User: How does a binder cover exposed hydrophobic side chains while also satisfying the charges and backbone groups around them? That is the problem at this site on protein-L-isoaspartate O-methyltransferase 1 from Anaeromyxobacter sp.

The target is: MVRWSVSAELSRAVAAMGIRDPAVLRAIAEVPRDLFVPPRLRHQAGADQALPIGFGQTISQPFVVAFMTERLHLTGLERVLEVGTGSGYQTAILARLAAEVFSIEIVPELAARARAALLETLHLRNVRLRTGDGAAGWPEAAPFDRVLVTAAAPEVPPALTAQLAPGGRMVVPVGAAPGLQVLRAVDKGNDGVDLSTDLIPVRFVPLTGASG

The starting minibinder, of 89 residues, is: MIKIKLLKEGEKVSKEELAEKFLKYLDSGDKDEALFYLAKIKQYYERAIKSKDENEQMDAGAIYYTLMRAKEEHPKLYKELLDFLEKNQ

Co-folded model of the target and the binder:
């Protein structure tokens, strides 16, 4: 008889595709993804695919979650801004690997569900949640060592670049939605020169408030 | 010339299985098997990016990363296999 958790199987799946960071793989294995999936879709929580969570939003493909987390280059000391809490799954992964996570969700109903999962069920102590326009960032808590955007914008919102600390890194899907976008890493230089690197094709929902 | 059996139109295949075998054969230096799976992965990628199925389209990023990892871990072998595949197309 084969026994495994949904999350342990997902960790093996993302490792098979080339994810190597042991801390990321452990986080994928330990965070219960089925907690973040609507009850009627929980039978699909063990597959490496995006699933609908309502309001035109999705819980991201576990590979994409693992890849974005790996590309943030987390050491455990970072203050991370996440734009687009969504279900809270990515938030829970970040919370295991960063010093503090600040996460913004524009849809109040999703923000309430994520709060219940993250703070009331998982009892996470290093997560701050806000309902609001994620394109504006969280200036009261800035600067951030890392910024992760989990919705696509036609260009990187200027407020997010401004709130990134010197030497900091942002991972952001850039391109039109719907459709394929490119996941981009932006490294903020000390001399005012930012370096952008295109990583992989991705498909994210649009960042509400940035499409204008 | 190595005979490479490509994926049939509409054939369902596990991206995890393709990626795992490709990386395994690269690690072991089995050029024939690695080339075989490289061809399948490139075909899978091309199908995925053109797919109307949103989940299949999302798989394009995952399999693309497998190729990036292969290039990073085995740059000389990966280039040899890619050059061979393109030359014999």
């Amino acid at each position: 008889m084969v026994r495994w958790s949904v999350s342990a199987e997902l960790s093996r799946a993302v490792a098979a595709m080339g994810i190597r960071d042991p801390a990321v793989l452990r986080a994928i294995a330990e965070v219960p993804r089925d907690l973040f999936v609507p009850p009627r879709l929980r039978h699909q929580a063990g597959a490496d695919q995006a699933l609908p969570i309502g309001f035109g939003q999705t819980i991201s493909q576990p590979f994409v979650v693992a890849f974005m987390t790996e590309r943030l280059h987390l050491t455990g000391l970072e203050r991370v801004l996440e734009v687009g809490t969504g279900s809270g799954y990515q938030t829970a992964i970040l919370a295991r690997l960063a010093a503090e996570v600040f996460s913004i969700e524009i849809v109040p109903e999703l923000a309430a569900r994520a709060r219940a999962a993250l703070l009331e069920t998982l009892h996470l102590r290093n997560v701050r949640l806000r309902t609001g326009d994620g394109a504006a960032g969280w200036p009261e808590a800035a600067p951030f060592d890392r910024v992760l955007v989990t919705a696509a914008a036609p260009e990187v919102p200027p407020a997010l670049t401004a709130q990134l600390a010197p030497g900091g890194r942002m991972v952001v899907p850039v391109g039109a939605a719907p459709g394929l976008q490119v996941l981009r890493a932006v490294d903020k230089g000390n001399d005012g020169v930012d370096l952008s690197t295109d990583l992989i094709p991705v498909r994210f929902v649009p960042l509400t408030g940035a499409s204008g | 010339m190595i005979k490479i059996k490509l994926l049939k139109e509409g054939e369902k295949v596990s991206k995890e299985e393709l990626a795992e075998k490709f990386l395994k054969y690269l690690d072991s230096g089995d050029k024939d098997e690695a080339l075989f799976y490289l061809a399948k992965i490139k075909q899978y990628y091309e199908r995925a990016i053109k797919s109307k199925d949103e989940n299949e389209q999302m798989d394009a990023g995952a399999i693309y990363y497998t190729l990036m990892r292969a290039k990073e871990e085995h740059p000389k072998l990966y280039k040899e296999l890619l050059d061979f595949l393109e030359k014999n197309q």

Advisor: The binder's third helix lies across target M17, F63 and F67, with charged residues reaching target R203 at one end and R20 and E70 at the other. Its first helix meets target M17 and D48. All structures here are computed, and every verdict on binding is a prediction from a modelled interface, not a measurement. Each round starts from the best design so far, the incumbent, and is compared with it. Replacements are always in the binder.

User: What comes of A to Y at position 19, N to T at 55 and A to W at 60?

Advisor: The predicted effect is strongly negative. Binder A19 rests against target M17, while binder N55 and A60 only graze the target. The variant has no reliable docked arrangement, so crowding by the new rings is only an inference.

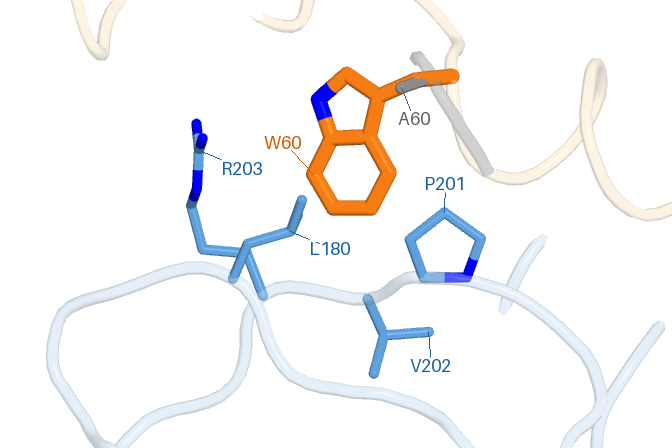
A to W at position 60 near target P201 and R203, with the old side chain gray, the new one orange and target residues blue. Here and below, any dashes link polar atoms that lie close in one sampled model; only those that persist from model to model count as bonds in the text.

User: And E to W at position 16, N to G at 55 and Y to F at 65?

Advisor: The prediction is about level. Binder W16 packs against target D48, removing a close pairing of like charges. Binder F65 keeps the packing with target F63 and F67 but lacks the hydroxyl that bonds to target E70. Gains and losses may cancel.

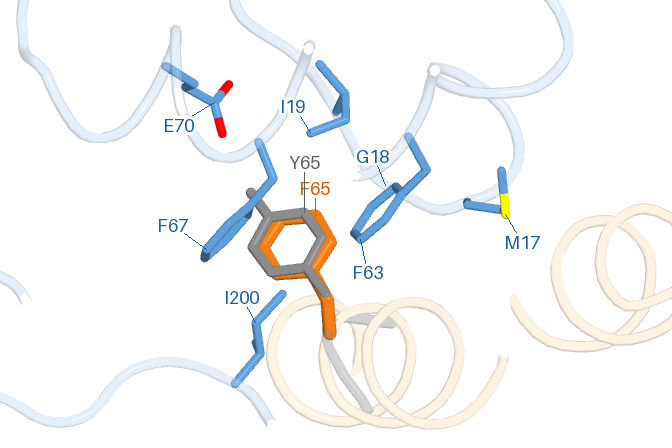
Y to F at position 65, with target F63, F67 and E70.

User: What about E to V at position 54, M to V at 58 and R to F at 69?

Advisor: Predicted binding hardly moves. Salt bridges to target R203 and E70 disappear, while binder V54, V58 and F69 lie against target R203, Q61 and R20 respectively. New hydrogen bonds elsewhere may compensate.

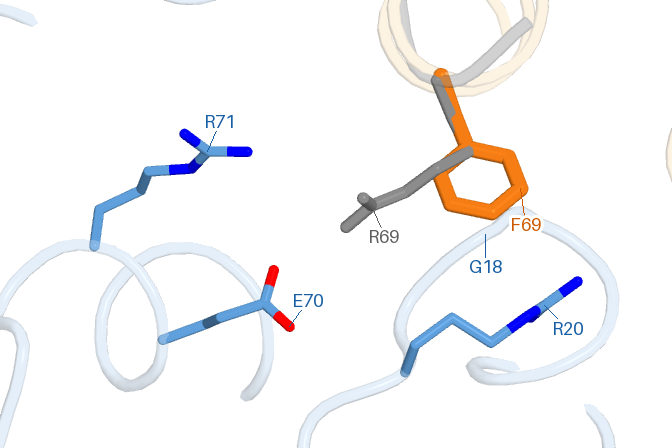
R to F at position 69, with target G18, R20 and E70.

User: A to G at position 19, alone?

Advisor: It ties by the score. Losing the methyl group removes packing with target M17, but binder E20 gains a backbone hydrogen bond to target A16, perhaps because the helices can sit closer.

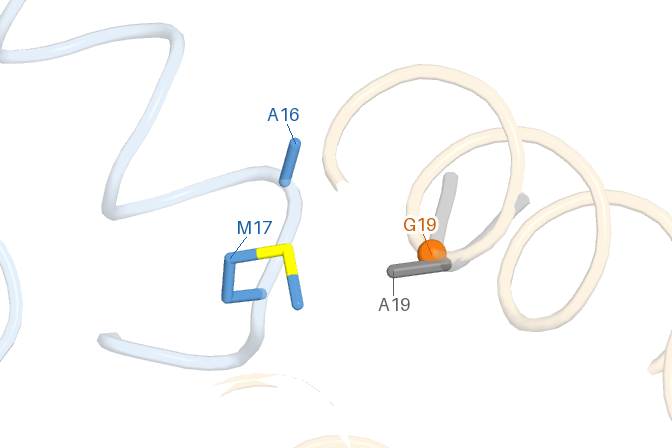
A to G at position 19, beside target A16 and M17.

User: N to Y at position 55 with Y to N at 65?

Advisor: The predicted effect is neutral. Binder Y55 only brushes the target. Binder N65 gives up the bond to target E70, but still meets target F63 and F67 and bonds to the backbone of target M17.

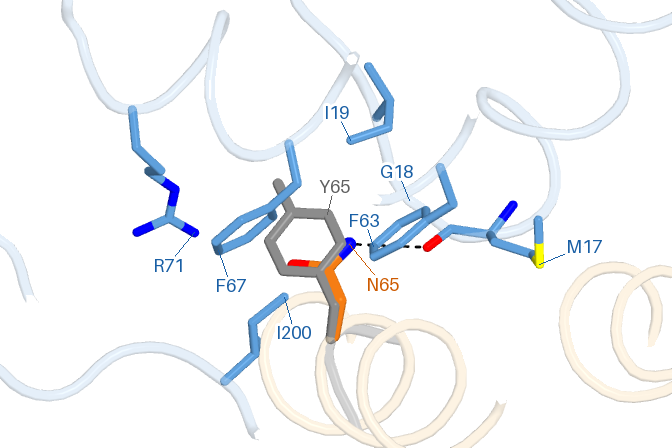
Y to N at position 65, with target M17, F63 and F67.

User: How does A to R at position 19 fare?

Advisor: It comes out far behind in the prediction, with no dependable placement on the target. Since alanine fits against target M17 and glycine is tolerated, there is probably too little room for a long, charged side chain.

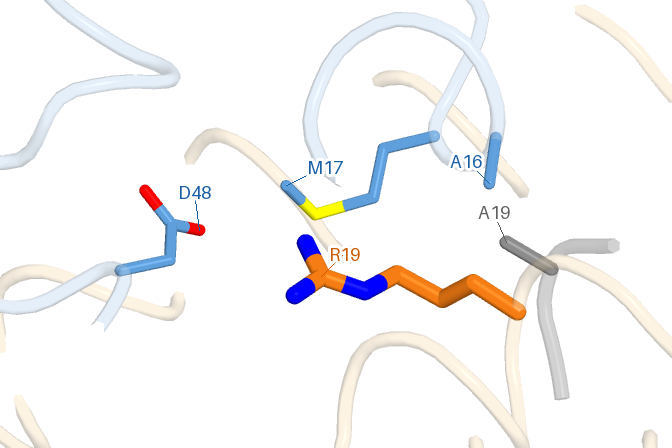
A to R at position 19, with target A16, M17 and D48.

User: D to N at position 59?

Advisor: This is predicted to bind slightly better and becomes the incumbent. Both side chains hydrogen-bond to target Q61, and binder N55 now bonds to the backbone of target A50. The amide may help by keeping the polar contact without a negative charge in the vicinity of target D48.

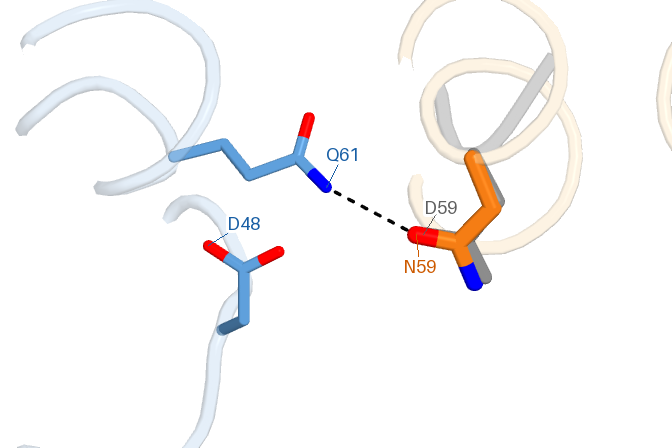
D to N at position 59, with target D48 and Q61.

User: M to Q at position 58 and L to F at 67?

Advisor: The prediction is essentially unchanged. Binder Q58 bonds to the backbone of target A50, where methionine offers packing, but binder N55, N59 and T66 lose hydrogen bonds. Neither residue at position 67 steadily touches the target.

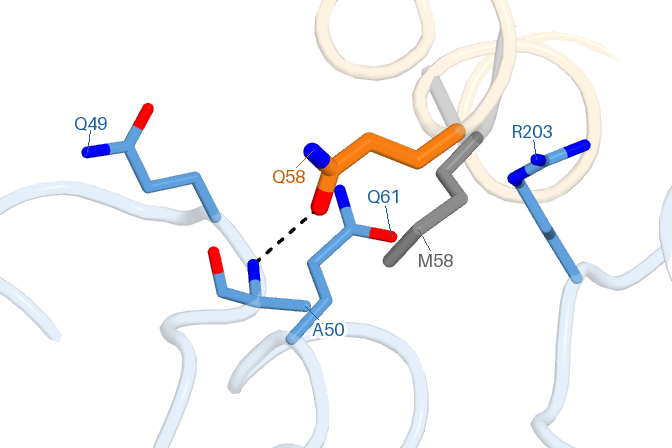
M to Q at position 58, with target Q49, A50 and Q61.

User: M to T at position 58 and R to F at 69?

Advisor: They come out level with the incumbent in the prediction. Binder T58 adds a hydrogen bond to target Q61. Binder F69 lies against target G18 and R20 but cannot make arginine's polar bonds.

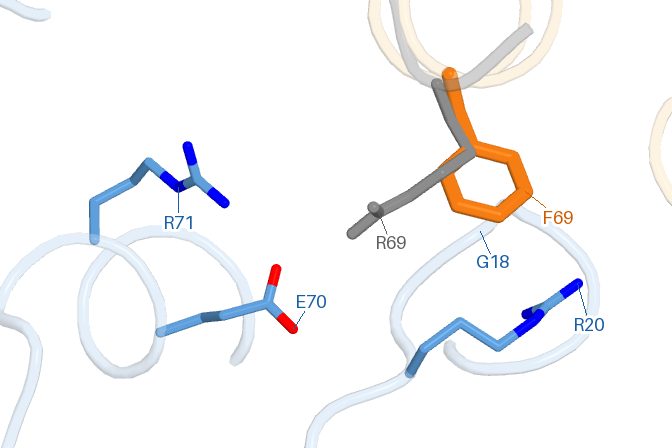
R to F at position 69, near target G18, R20 and E70.

User: What follows from G to Y at position 61 and R to D at 69?

Advisor: The pair is predicted to weaken binding greatly. Binder Y61 puts a ring against target L180 and P201, and binder I49 and Q57 lose touch with that leucine, suggesting displacement. Binder D69 pairs with target R20 but forfeits the bonds to target G18 and E70. Either replacement could be responsible.

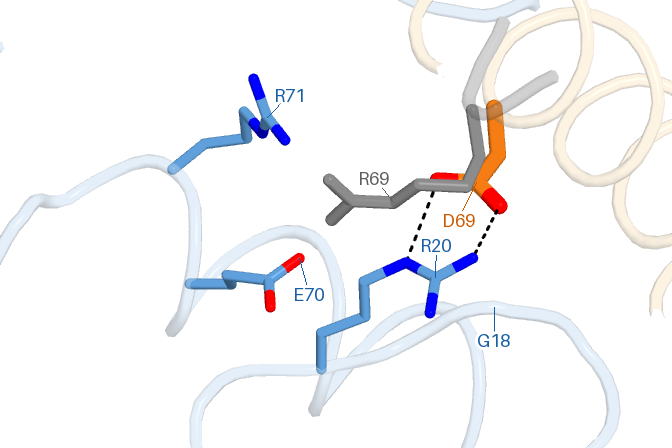
R to D at position 69, with target G18, R20 and E70.

User: L to F at position 23, M to N at 58 and F to Y at 84?

Advisor: The predicted effect is positive, and all three carry forward. Binder F23 settles on target G18, which leucine only skims; glycine leaves backbone exposed that can suit a flat ring. Binder N58 exchanges packing with target A50 and Q61 for a hydrogen bond to the backbone of target R203. Binder Y84 has no lasting target contact. The credit belongs to the set.

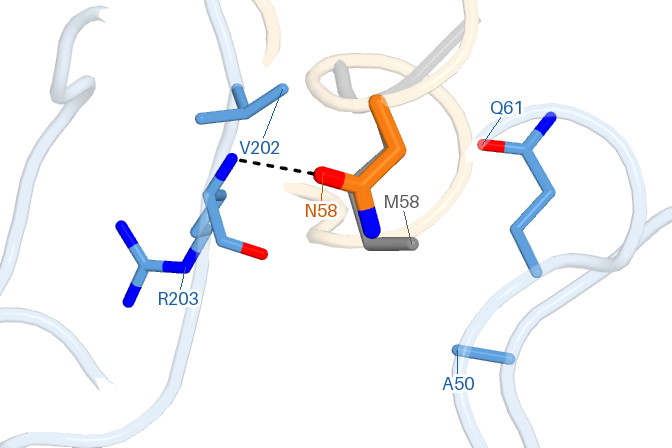
M to N at position 58, with target A50, Q61 and R203.

User: A to G at position 19 with Q to L at 57?

Advisor: The score shows little difference. Binder G19 gives up contact with target M17. Binder L57 still lies against target R203, though without glutamine's hydrogen bond or its contact with target L180.

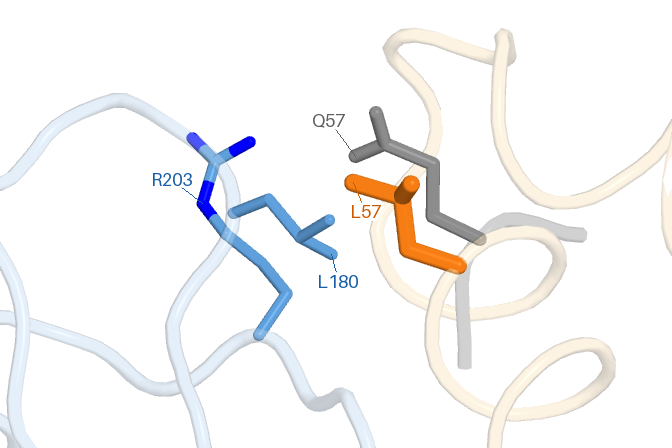
Q to L at position 57, with target L180 and R203.

User: I to F at position 49?

Advisor: It is predicted to bind about equally well. This second-helix position keeps its contact with target L180 and loses target P201, so the larger hydrophobe appears to add nothing.

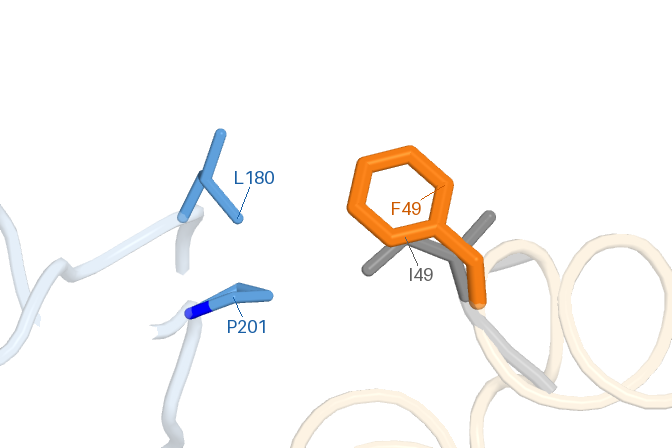
I to F at position 49, with target L180 and P201.

User: T to F at position 66?

Advisor: The variant is inferior by the score. Threonine hydrogen-bonds to the backbone of target M17, whereas phenylalanine can only pack there. Binder F23 and R69 also lose interactions with target G18, suggesting that the ring disturbs its neighbours.

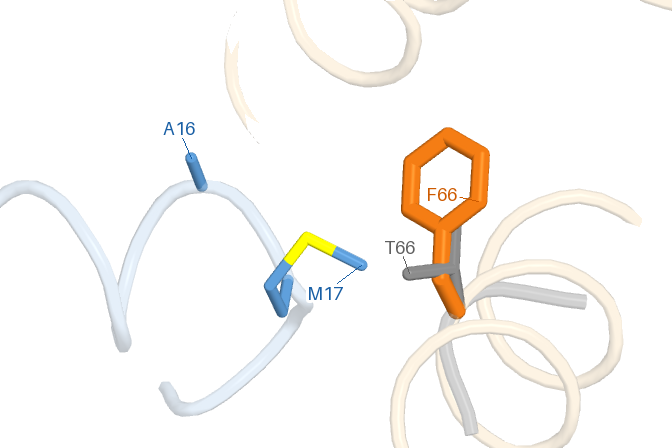
T to F at position 66, beside target A16 and M17.

User: S to D at position 14 with A to G at 19?

Advisor: This comes out slightly ahead in the prediction and is the new incumbent. Binder D14, in a loop, has no stable target contact. Position 19 lets go of target M17 while binder A62 gains it, and binder N58 loses its bond to target R203. The contacts do not clearly explain the gain, and G19 alone is neutral in the starting design.

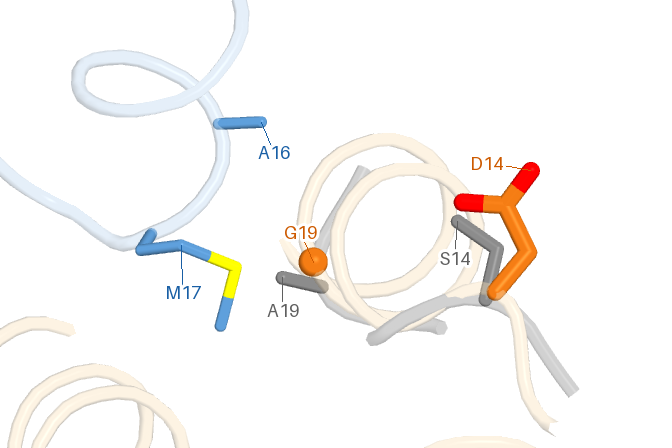
A to G at position 19 and S to D at 14, with target A16 and M17.

User: Y to Q at position 65?

Advisor: The predicted effect is slightly negative. Glutamine still meets target F63 and F67 and bonds to the backbone of target G18, but loses target I19 and E70. Given the earlier ties involving phenylalanine and asparagine, tyrosine's advantage seems modest.

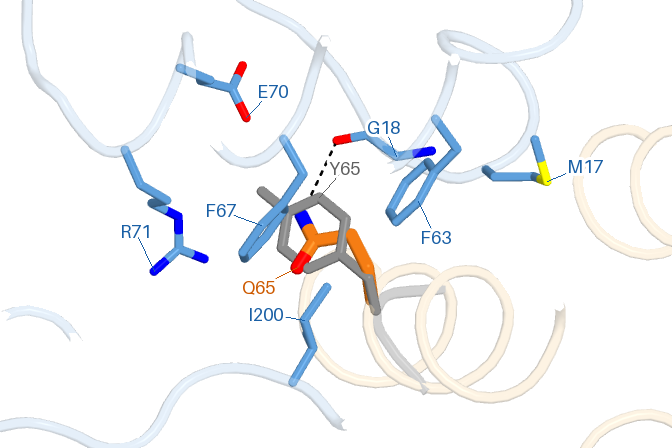
Y to Q at position 65, with target G18, F63, F67 and E70.

User: E to W at position 16, by itself?

Advisor: It is predicted to bind far worse. Tryptophan spreads over target L10, A13 and M17 and bonds to target D48, while binder E20 and A62 lose their packing with target A16 and M17. Bulk may shift how the binder sits. The same replacement is part of an earlier tie, so its cost apparently depends on the surrounding sequence.

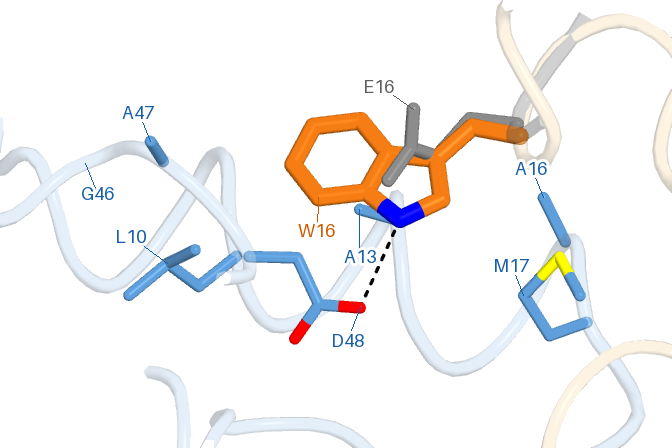
E to W at position 16, with target L10, A13, M17 and D48.

User: R to F at position 69, by itself?

Advisor: It is far inferior by the score. Packing with target G18 and R20 survives, but the G18 backbone bond and the salt bridge to target E70 go, as does the bridge from binder E73 to target R20. In the earlier ties involving F69, accompanying replacements or the different incumbent may mask such losses.

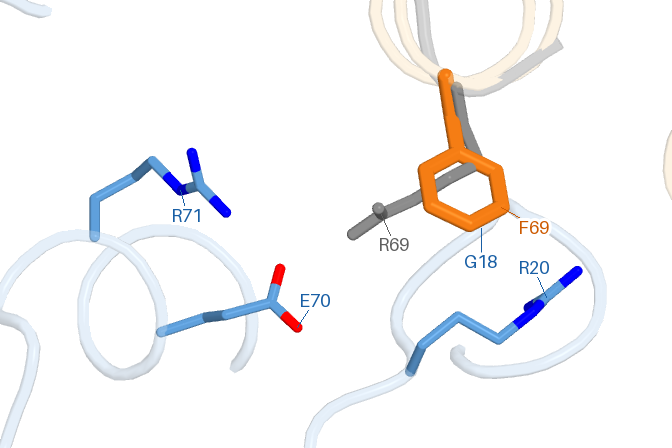
R to F at position 69, with target G18, R20, E70 and R71.

User: K to M at position 15?

Advisor: This is predicted to weaken binding. Methionine preserves the packing with target M17 but loses the salt bridge and backbone hydrogen bond to target D48, which points to lysine's charged tip as the useful part.

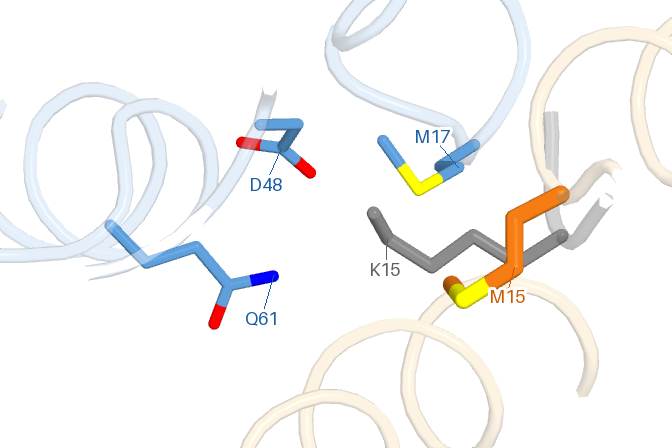
K to M at position 15, with target M17 and D48.

User: Which design is best overall, and what does this target want?

Advisor: The best is the incumbent carrying D14, G19, F23, N58, N59 and Y84: MIKIKLLKEGEKVDKEELGEKFFKYLDSGDKDEALFYLAKIKQYYERAIKSKDENEQNNAGAIYYTLMRAKEEHPKLYKELLDYLEKNQ

It is predicted to bind far better than the start, with a confidently modelled interface.

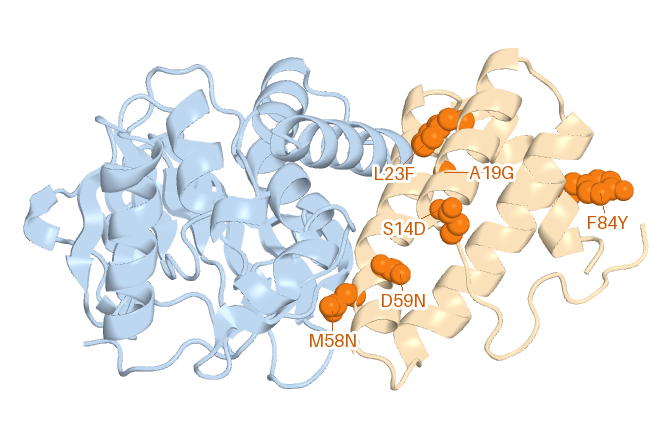
The whole final complex, with the target pale blue, the binder pale orange and side chains that differ from the start as orange spheres.

The predictions favor close packing around target M17, G18, F63 and F67, bordered by well-matched polar groups. On the binder, that means lysine at 15 for target D48, threonine at 66 for the backbone of target M17, and arginine at 69 for target G18 and E70. They mildly prefer tyrosine to glutamine at 65, over the target's aromatic patch, and a neutral amide to an acid at 59, facing target Q61. Binder F23 and N58 are favored as part of a set with Y84, while positions 49, 54 and 57, near target L180 and R203, appear more tolerant.

The predictions also favor keeping position 19 as small as glycine or alanine. They argue against large rings at 16 and 66 in this design, and less certainly at 60 and 61, which change only alongside other positions. At 15, 66 and 69, they favor keeping the polar bonds over substituting hydrophobic contact.